Variants of a minibinder against an ASCH domain-containing protein

Our target is an ASCH domain-containing protein: MSENTQVEGFLEAFWARAVTRGKINPLEVITGGESISAFRPPAFSFGLSSEEATEIAELIVAGRKTATSSWADSYRAEDVPLPEKGDLAIVLDGAERPRALIRTDSVEVMPFPEVNAVIARAEGEGDGSLESWRATHAEFFRAEAAAAGLEFNPAGDVVVERFTVLYSDRDDHLGPGAVAGK

We start from this 66-residue minibinder: REILSVRKATPSPGIPNVYIVKLANSPRVLLLFSEIPVEDGAEYVVLGYRRYFGSRIYYVRRADEQ

This is the structural model for those sequences.
Amino acid sequence: MSENTQVEGFLEAFWARAVTRGKINPLEVITGGESISAFRPPAFSFGLSSEEATEIAELIVAGRKTATSSWADSYRAEDVPLPEKGDLAIVLDGAERPRALIRTDSVEVMPFPEVNAVIARAEGEGDGSLESWRATHAEFFRAEAAAAGLEFNPAGDVVVERFTVLYSDRDDHLGPGAVAGK
Amino acid sequence: REILSVRKATPSPGIPNVYIVKLANSPRVLLLFSEIPVEDGAEYVVLGYRRYFGSRIYYVRRADEQ
């Protein structure tokens, strides 16, 4: 059995559990009578390495990471829309295993200097300090701007996404279906 | 799966295996992760992405490699 077939099976099973046991209304997900698999949200991980992806996924499951920030000009460079309240996503760990279903609760666009300590702490990365957050994000955003052929503006806009975990197998019991086979 | 036609790929300074990619027939600029250097003029299949400092870094495989 191929690795891709197993990964898709894990995603489908996780999504089915999240729909039946999570904090989502199945009627809001299903449109037109299609199976729930047709409405599965995008799945992705955080970080650059498998180890970092697992670490960040664990922070999200534990409720320690509840925000992520991105450079607003990246959305224009990629020609993708900004995130919106209500967006769903499945967070993967470094082994591409689904760990959490998250929902975007708010999206705020603000100049980089206006990001405060509350936001930095909500991102849950590093030591959680605003100073560390600013140093690492400015470094990455500068490299990203240069890569896109854009001049880095230190007062440029940041997109702050806040999110909530709607479902995680481990979070609460691993709901009835999550532990039913054990 | 999305297929990306690469017009120009430049290695990202200081981030291993990450390439800044300008697409053919599109003004889009993307960050790609590939353990094999990304080549101008080649096509890539998007396998997924990771959020790195909020940005999407797309994991890819060369389209003519299965």

Every structure and outcome here is a computational prediction about the interface, and none is measured.

The first mutant carries V29R and R50E, and its interface is predicted to bind worse than the starting one. In the starting binder, Val29 makes a backbone hydrogen bond with target Ala77, while Arg50 hydrogen-bonds to target Ser45 and the backbone of Leu48. The mutant cannot be placed reliably, so we cannot say which substitution costs more. The starting design remains the incumbent, our best so far.

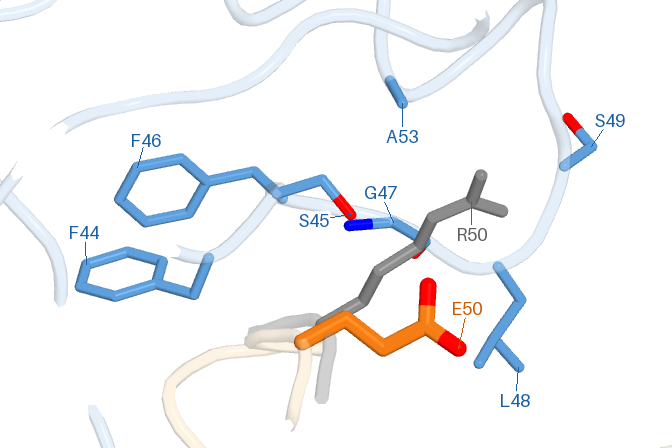
R50E near target Ser45, Gly47 and Leu48, with the old side chain gray, the new one orange and the target's residues blue. Throughout, dashed lines are the polar contacts of just the one model drawn; a bond that most other predictions lack is treated as absent in the text.

Now take R51W with G54L. The predicted call is reduced binding. The incumbent's Arg51 lies against target Phe44 and Phe46, pairs its backbone with Ser45 and Gly47, and forms a salt bridge with Glu161. Binder Gly54 makes a backbone hydrogen bond with target Ser69. Lost charge or a crowded loop could be responsible, but no dependable pose emerges to tell us.

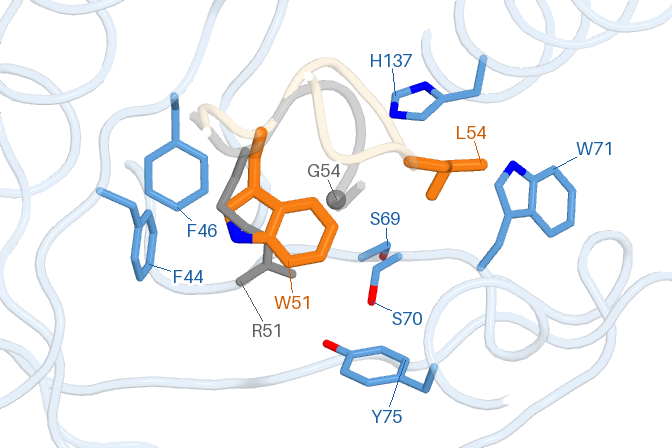
R51W and G54L with target Phe44, Phe46 and Ser69.

With R51H and I57N in place, the modelled binder engages the target far worse than the incumbent does. Histidine is shorter than arginine and mostly neutral, so it probably cannot keep the bridge to target Glu161. Binder Ile57 only grazes target Leu48, though asparagine might unsettle the binder's strand. Both ideas are inferences, since the mutant's placement is uncertain.

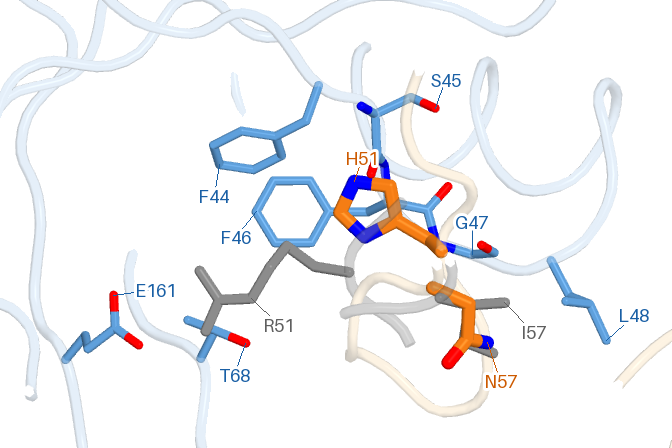
R51H and I57N, laid onto the incumbent's pose, near target Phe44, Phe46, Leu48 and Glu161.

Relative to the incumbent, Y49K makes the predicted interaction neither appreciably stronger nor weaker. Tyrosine's packing against target Phe44 gives way to a backbone hydrogen bond with Ser45, and binder Arg56 gains hydrogen bonds to target Ser74 and Tyr75. Gains and losses may cancel, and Tyr49 stays in the binder.

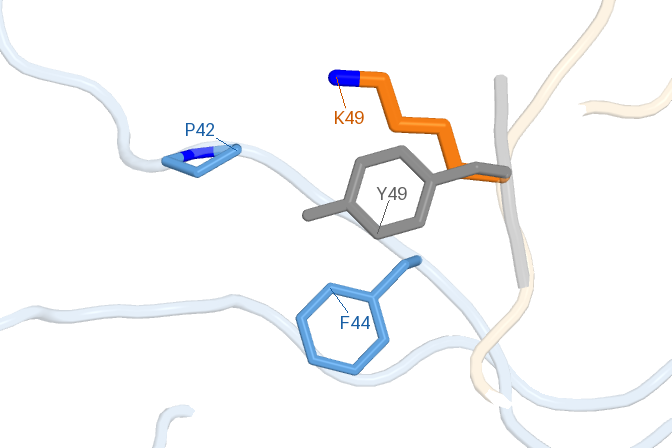
Y49K beside target Pro42 and Phe44.

V29S with R50I, compared with the incumbent, is predicted to enhance affinity. Binder Ser29 keeps the backbone bond to target Ala77, which needs no particular side chain. Binder Ile50 gives up arginine's hydrogen bonds and rests against target Ser45 and Leu48, while binder Arg56 picks up target Ser74 and Tyr75. A beta-branched, nonpolar residue may suit the strand at position 50, but neither substitution is tested alone. Both are carried forward.

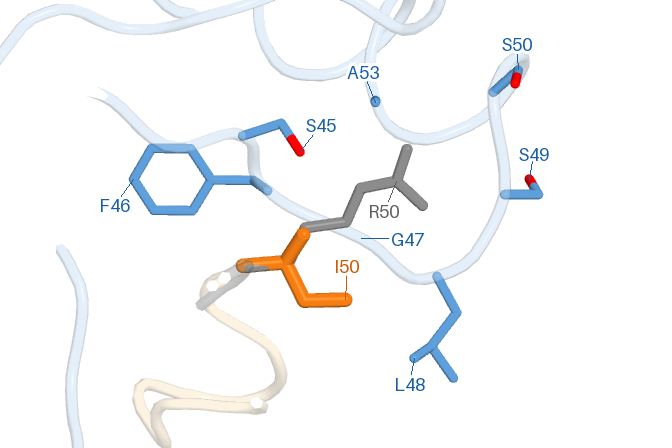
R50I beside target Ser45, Gly47 and Leu48.

Pairing I20R with R51Y is computed to be unfavorable. The incumbent's Ile20 sits against target Ala147 and Ala148, a nonpolar patch with little to offer a charge, and tyrosine cannot form a salt bridge with target Glu161. Either could matter, and there is no trustworthy pose to separate them.

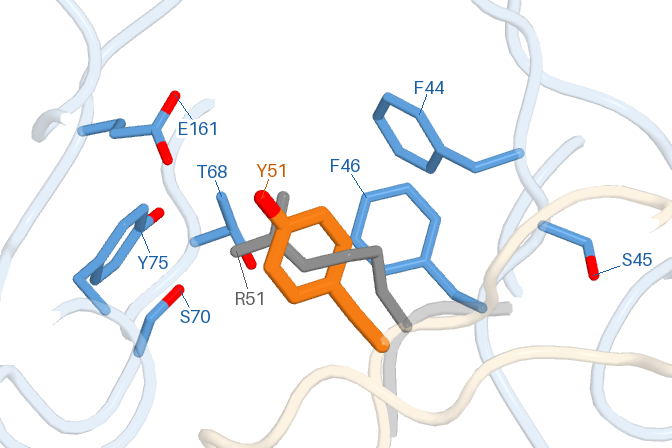
R51Y among target Phe44, Phe46 and Glu161.

For the R28M mutant, the interface is predicted to bind worse. Binder Arg28 reaches from a loop to hydrogen-bond with the backbone of target Glu78 and touch Asp79. The mutant's placement is unresolved, but methionine's side chain can neither donate that bond nor complement these acidic residues, which plausibly explains the loss.

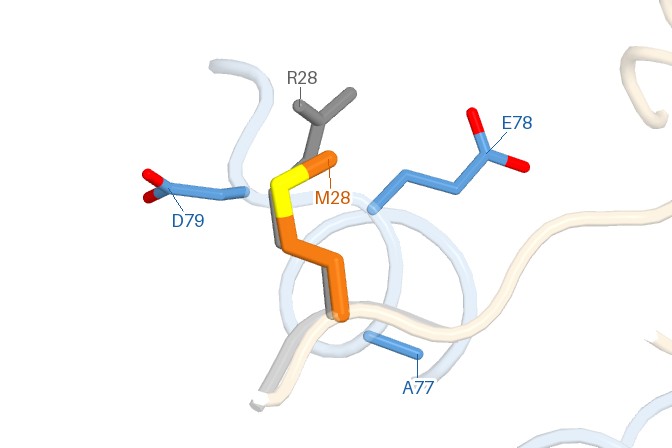
R28M near target Ala77, Glu78 and Asp79.

Next we look at I20H with K22R, where the prediction is greatly reduced binding. In the incumbent, Ile20 covers target Ala147 and Ala148, and binder Lys22 hydrogen-bonds to the backbone of that same Ala148. A polar ring may fit the alanines poorly, though without a reliable complex the blame remains unassigned.

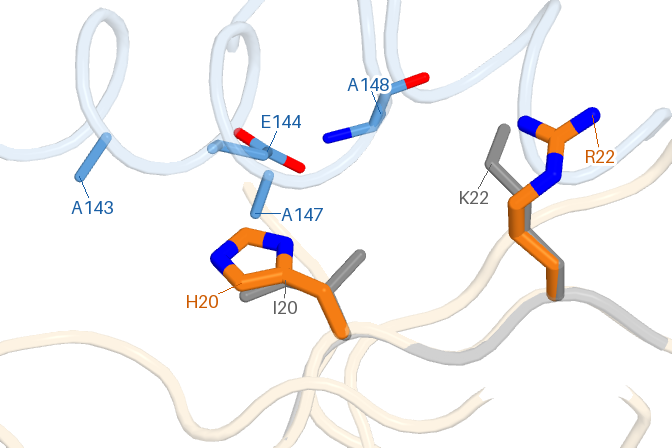
I20H and K22R, laid onto the incumbent's pose, near target Ala147 and Ala148.

With R51P and F53W in place, predicted engagement is far worse than the incumbent's. Proline lacks both arginine's charge and the backbone hydrogen used in strand pairing, here with target Ser45 and Gly47. Tryptophan may also crowd the spot where binder Phe53 meets target Thr136, His137 and Phe140. We have no convincing pose to check either idea.

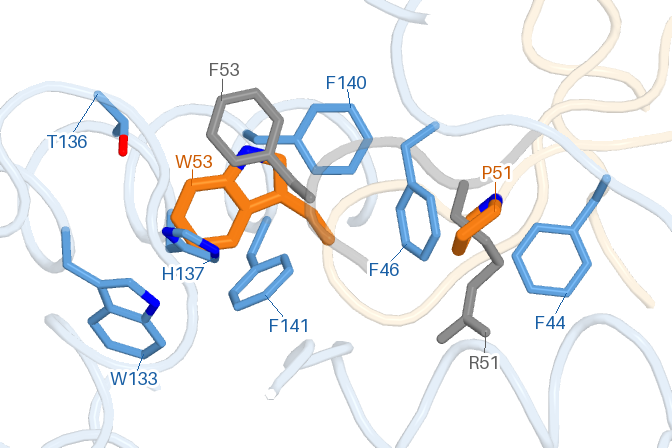
R51P and F53W, laid onto the incumbent's pose, with target Phe44, Phe46, His137 and Phe140.

Relative to the incumbent, S12L makes the predicted interaction much stronger. Binder Ser12, in a loop, has no lasting contact with the target. Leucine lies along a target helix, touching Phe140, Ala143, Glu144 and Ala147, and binder Thr10 now reaches that Ala147 too. Binder Ser55 loses its hydrogen bond to target Glu144, but burying this largely nonpolar surface seems to be worth much more. This mutant becomes the incumbent.

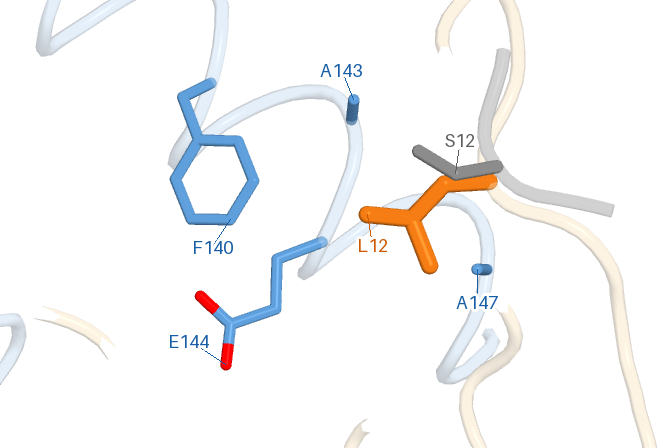
S12L against target Phe140, Ala143, Glu144 and Ala147.

R28M, made on this new incumbent, is predicted to reduce affinity. This time we can see what changes. Methionine still touches target Glu78 but loses the hydrogen bond to its backbone and the contact with Asp79. Hydrogen bonds gained by binder Tyr49 and Ser55 apparently do not compensate, so arginine stays.

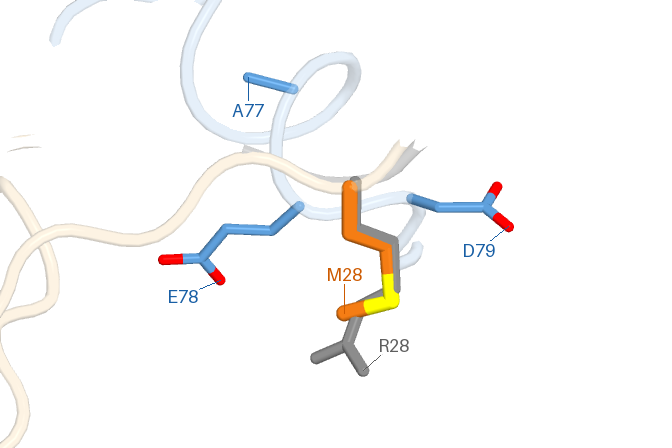
R28M beside target Glu78 and Asp79.

The combination of L31Y and F53I is computed to be unfavorable. Binder Tyr31 keeps leucine's contact with target Glu144 and adds a hydrogen bond, while binder Ile53 touches the same target residues as phenylalanine did. Elsewhere, binder Ile20 loses target Ala148, and binder Arg28 loses target Asp79. An aromatic ring may fill position 53 better, but the local contacts do not explain the result.

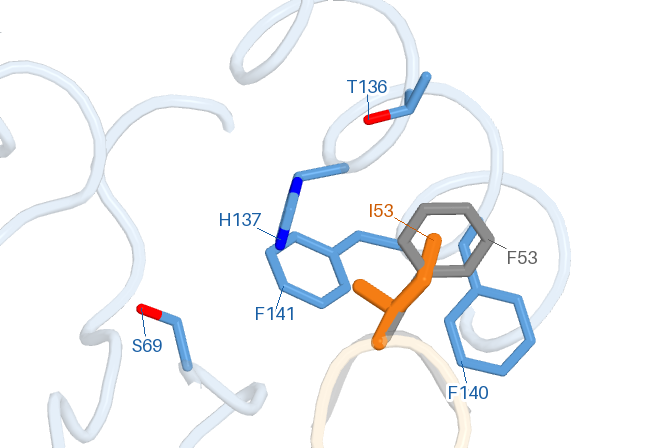
F53I with target Thr136, His137 and Phe140.

For the F53Y mutant, the interface is predicted to bind about the same. Tyrosine's ring meets target Thr136, His137 and Phe140 as phenylalanine's does, so the hydroxyl seems tolerated without adding much. The incumbent keeps Phe53.

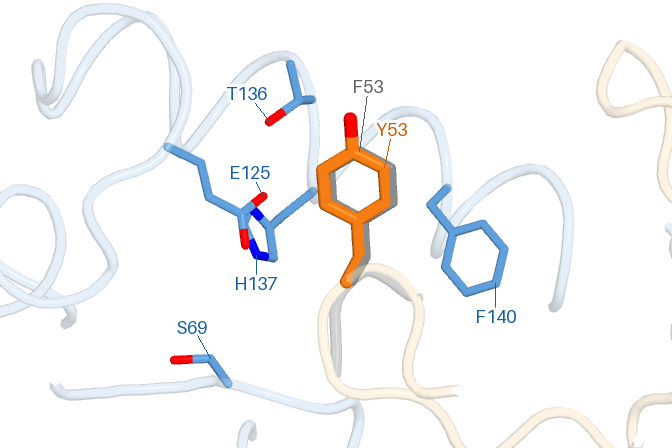
F53Y with target Thr136, His137 and Phe140.

Now consider R51F with S55L. The predicted call is sharply reduced binding. Binder Phe51 retains the packing with target Phe44 and Phe46 and the backbone pairing, but loses the bridge to Glu161. Binder Leu55 touches target Glu144 as well as the Phe140 that serine touched. The binder shifts, breaking its Gly54 bond to target Ser69 and parting its Leu12 from target Phe140. Lost charge, added bulk or both could be the cause.

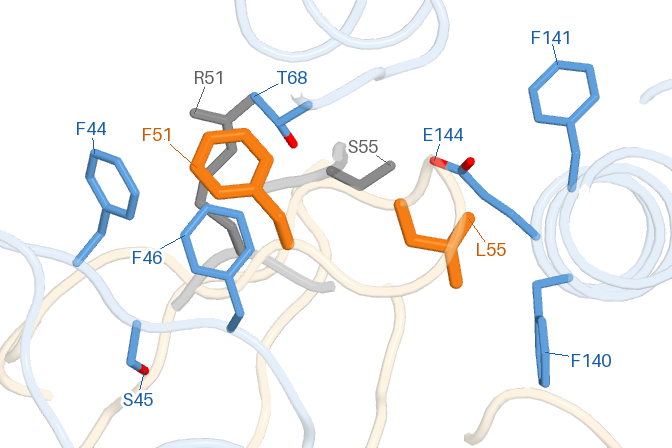
R51F and S55L with target Phe44, Phe46, Phe140 and Glu144.

With V18I and R51D in place, the target is expected to be engaged far worse than by the incumbent. Binder Val18 rests on target Leu48, and isoleucine is a modest enlargement. Aspartate at 51 would put a negative charge near target Glu161, making repulsion a reasonable suspect, although the mutant has no settled pose and the substitutions are not separated.

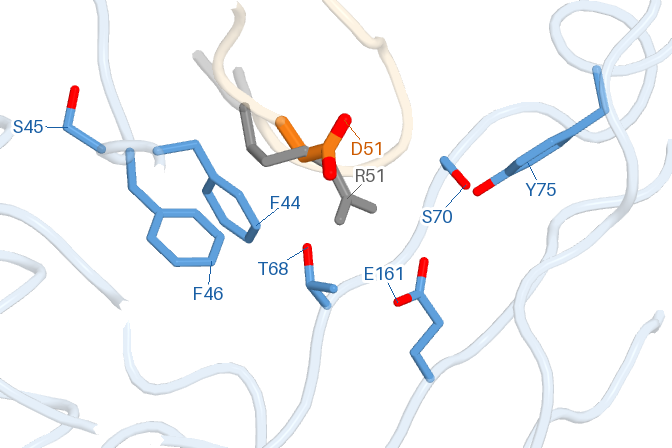
R51D, laid onto the incumbent's pose, near target Phe44, Phe46 and Glu161.

Relative to the incumbent, I20V with F33L makes the predicted interaction stronger. Binder Val20 still covers target Ala147 and Ala148. Binder Leu33 only brushes target Leu48, where phenylalanine packed against it, and binder Ile50 loses that contact too. Smaller side chains might let the binder settle more comfortably, but the contacts do not account for the gain. Both substitutions are kept.

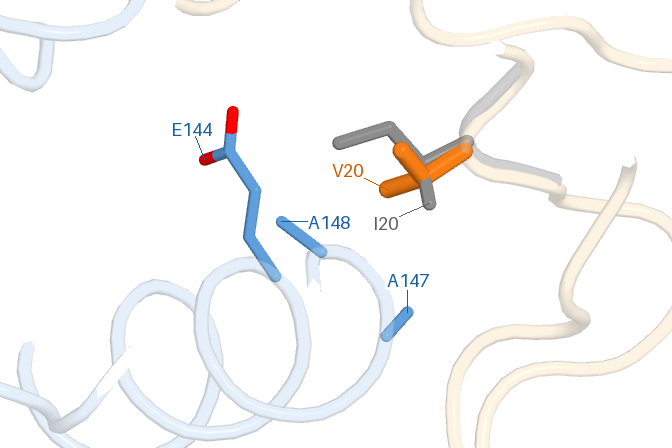
I20V beside target Glu144, Ala147 and Ala148.

L12N with R51F, compared with the incumbent, is predicted to reduce affinity greatly. Asparagine puts a polar amide where leucine covered the target helix around Phe140 and Ala143, and phenylalanine removes the partner of target Glu161. No credible pose results, and both losses may contribute, so the incumbent stands.

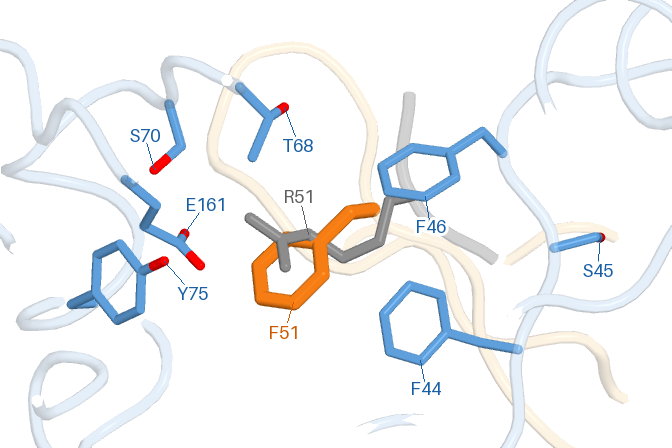
R51F, laid onto the incumbent's pose, near target Phe44, Phe46 and Glu161.

The best design overall carries S12L, I20V, V29S, F33L and R50I. Its interface is modelled with confidence, and it is predicted to bind far better than the start.

Here is its sequence: REILSVRKATPLPGIPNVYVVKLANSPRSLLLLSEIPVEDGAEYVVLGYIRYFGSRIYYVRRADEQ

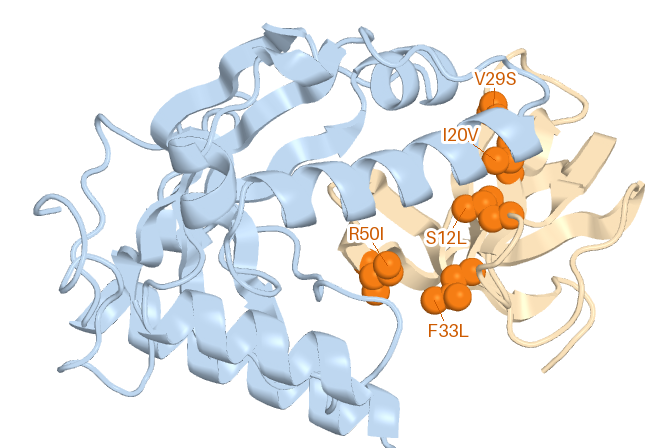
The final complex, with the target pale blue, the binder pale orange and the side chains that differ from the start as orange spheres.

So what does this target want? The predictions favor a binder strand paired with target Ser45 and Gly47, carrying an arginine at 51 that lies across target Phe44 and Phe46 and reaches Glu161. Every mutant replacing that arginine fares worse, though each also carries another substitution. They favor nonpolar cover for the target helix from Phe140 to Ala148, most clearly leucine at binder position 12, alongside a compact aliphatic residue at 20. They also favor arginine at 28 beside target Glu78 and Asp79, and accept either phenylalanine or tyrosine at 53.

Binder positions 29, 49 and 50 appear to allow more variety. What the predictions discourage is a small polar residue at 12 or methionine at 28 and, less certainly because those substitutions come in pairs, a large polar residue at 20, bulk at 54 or 55, and giving up the positive charge at 51.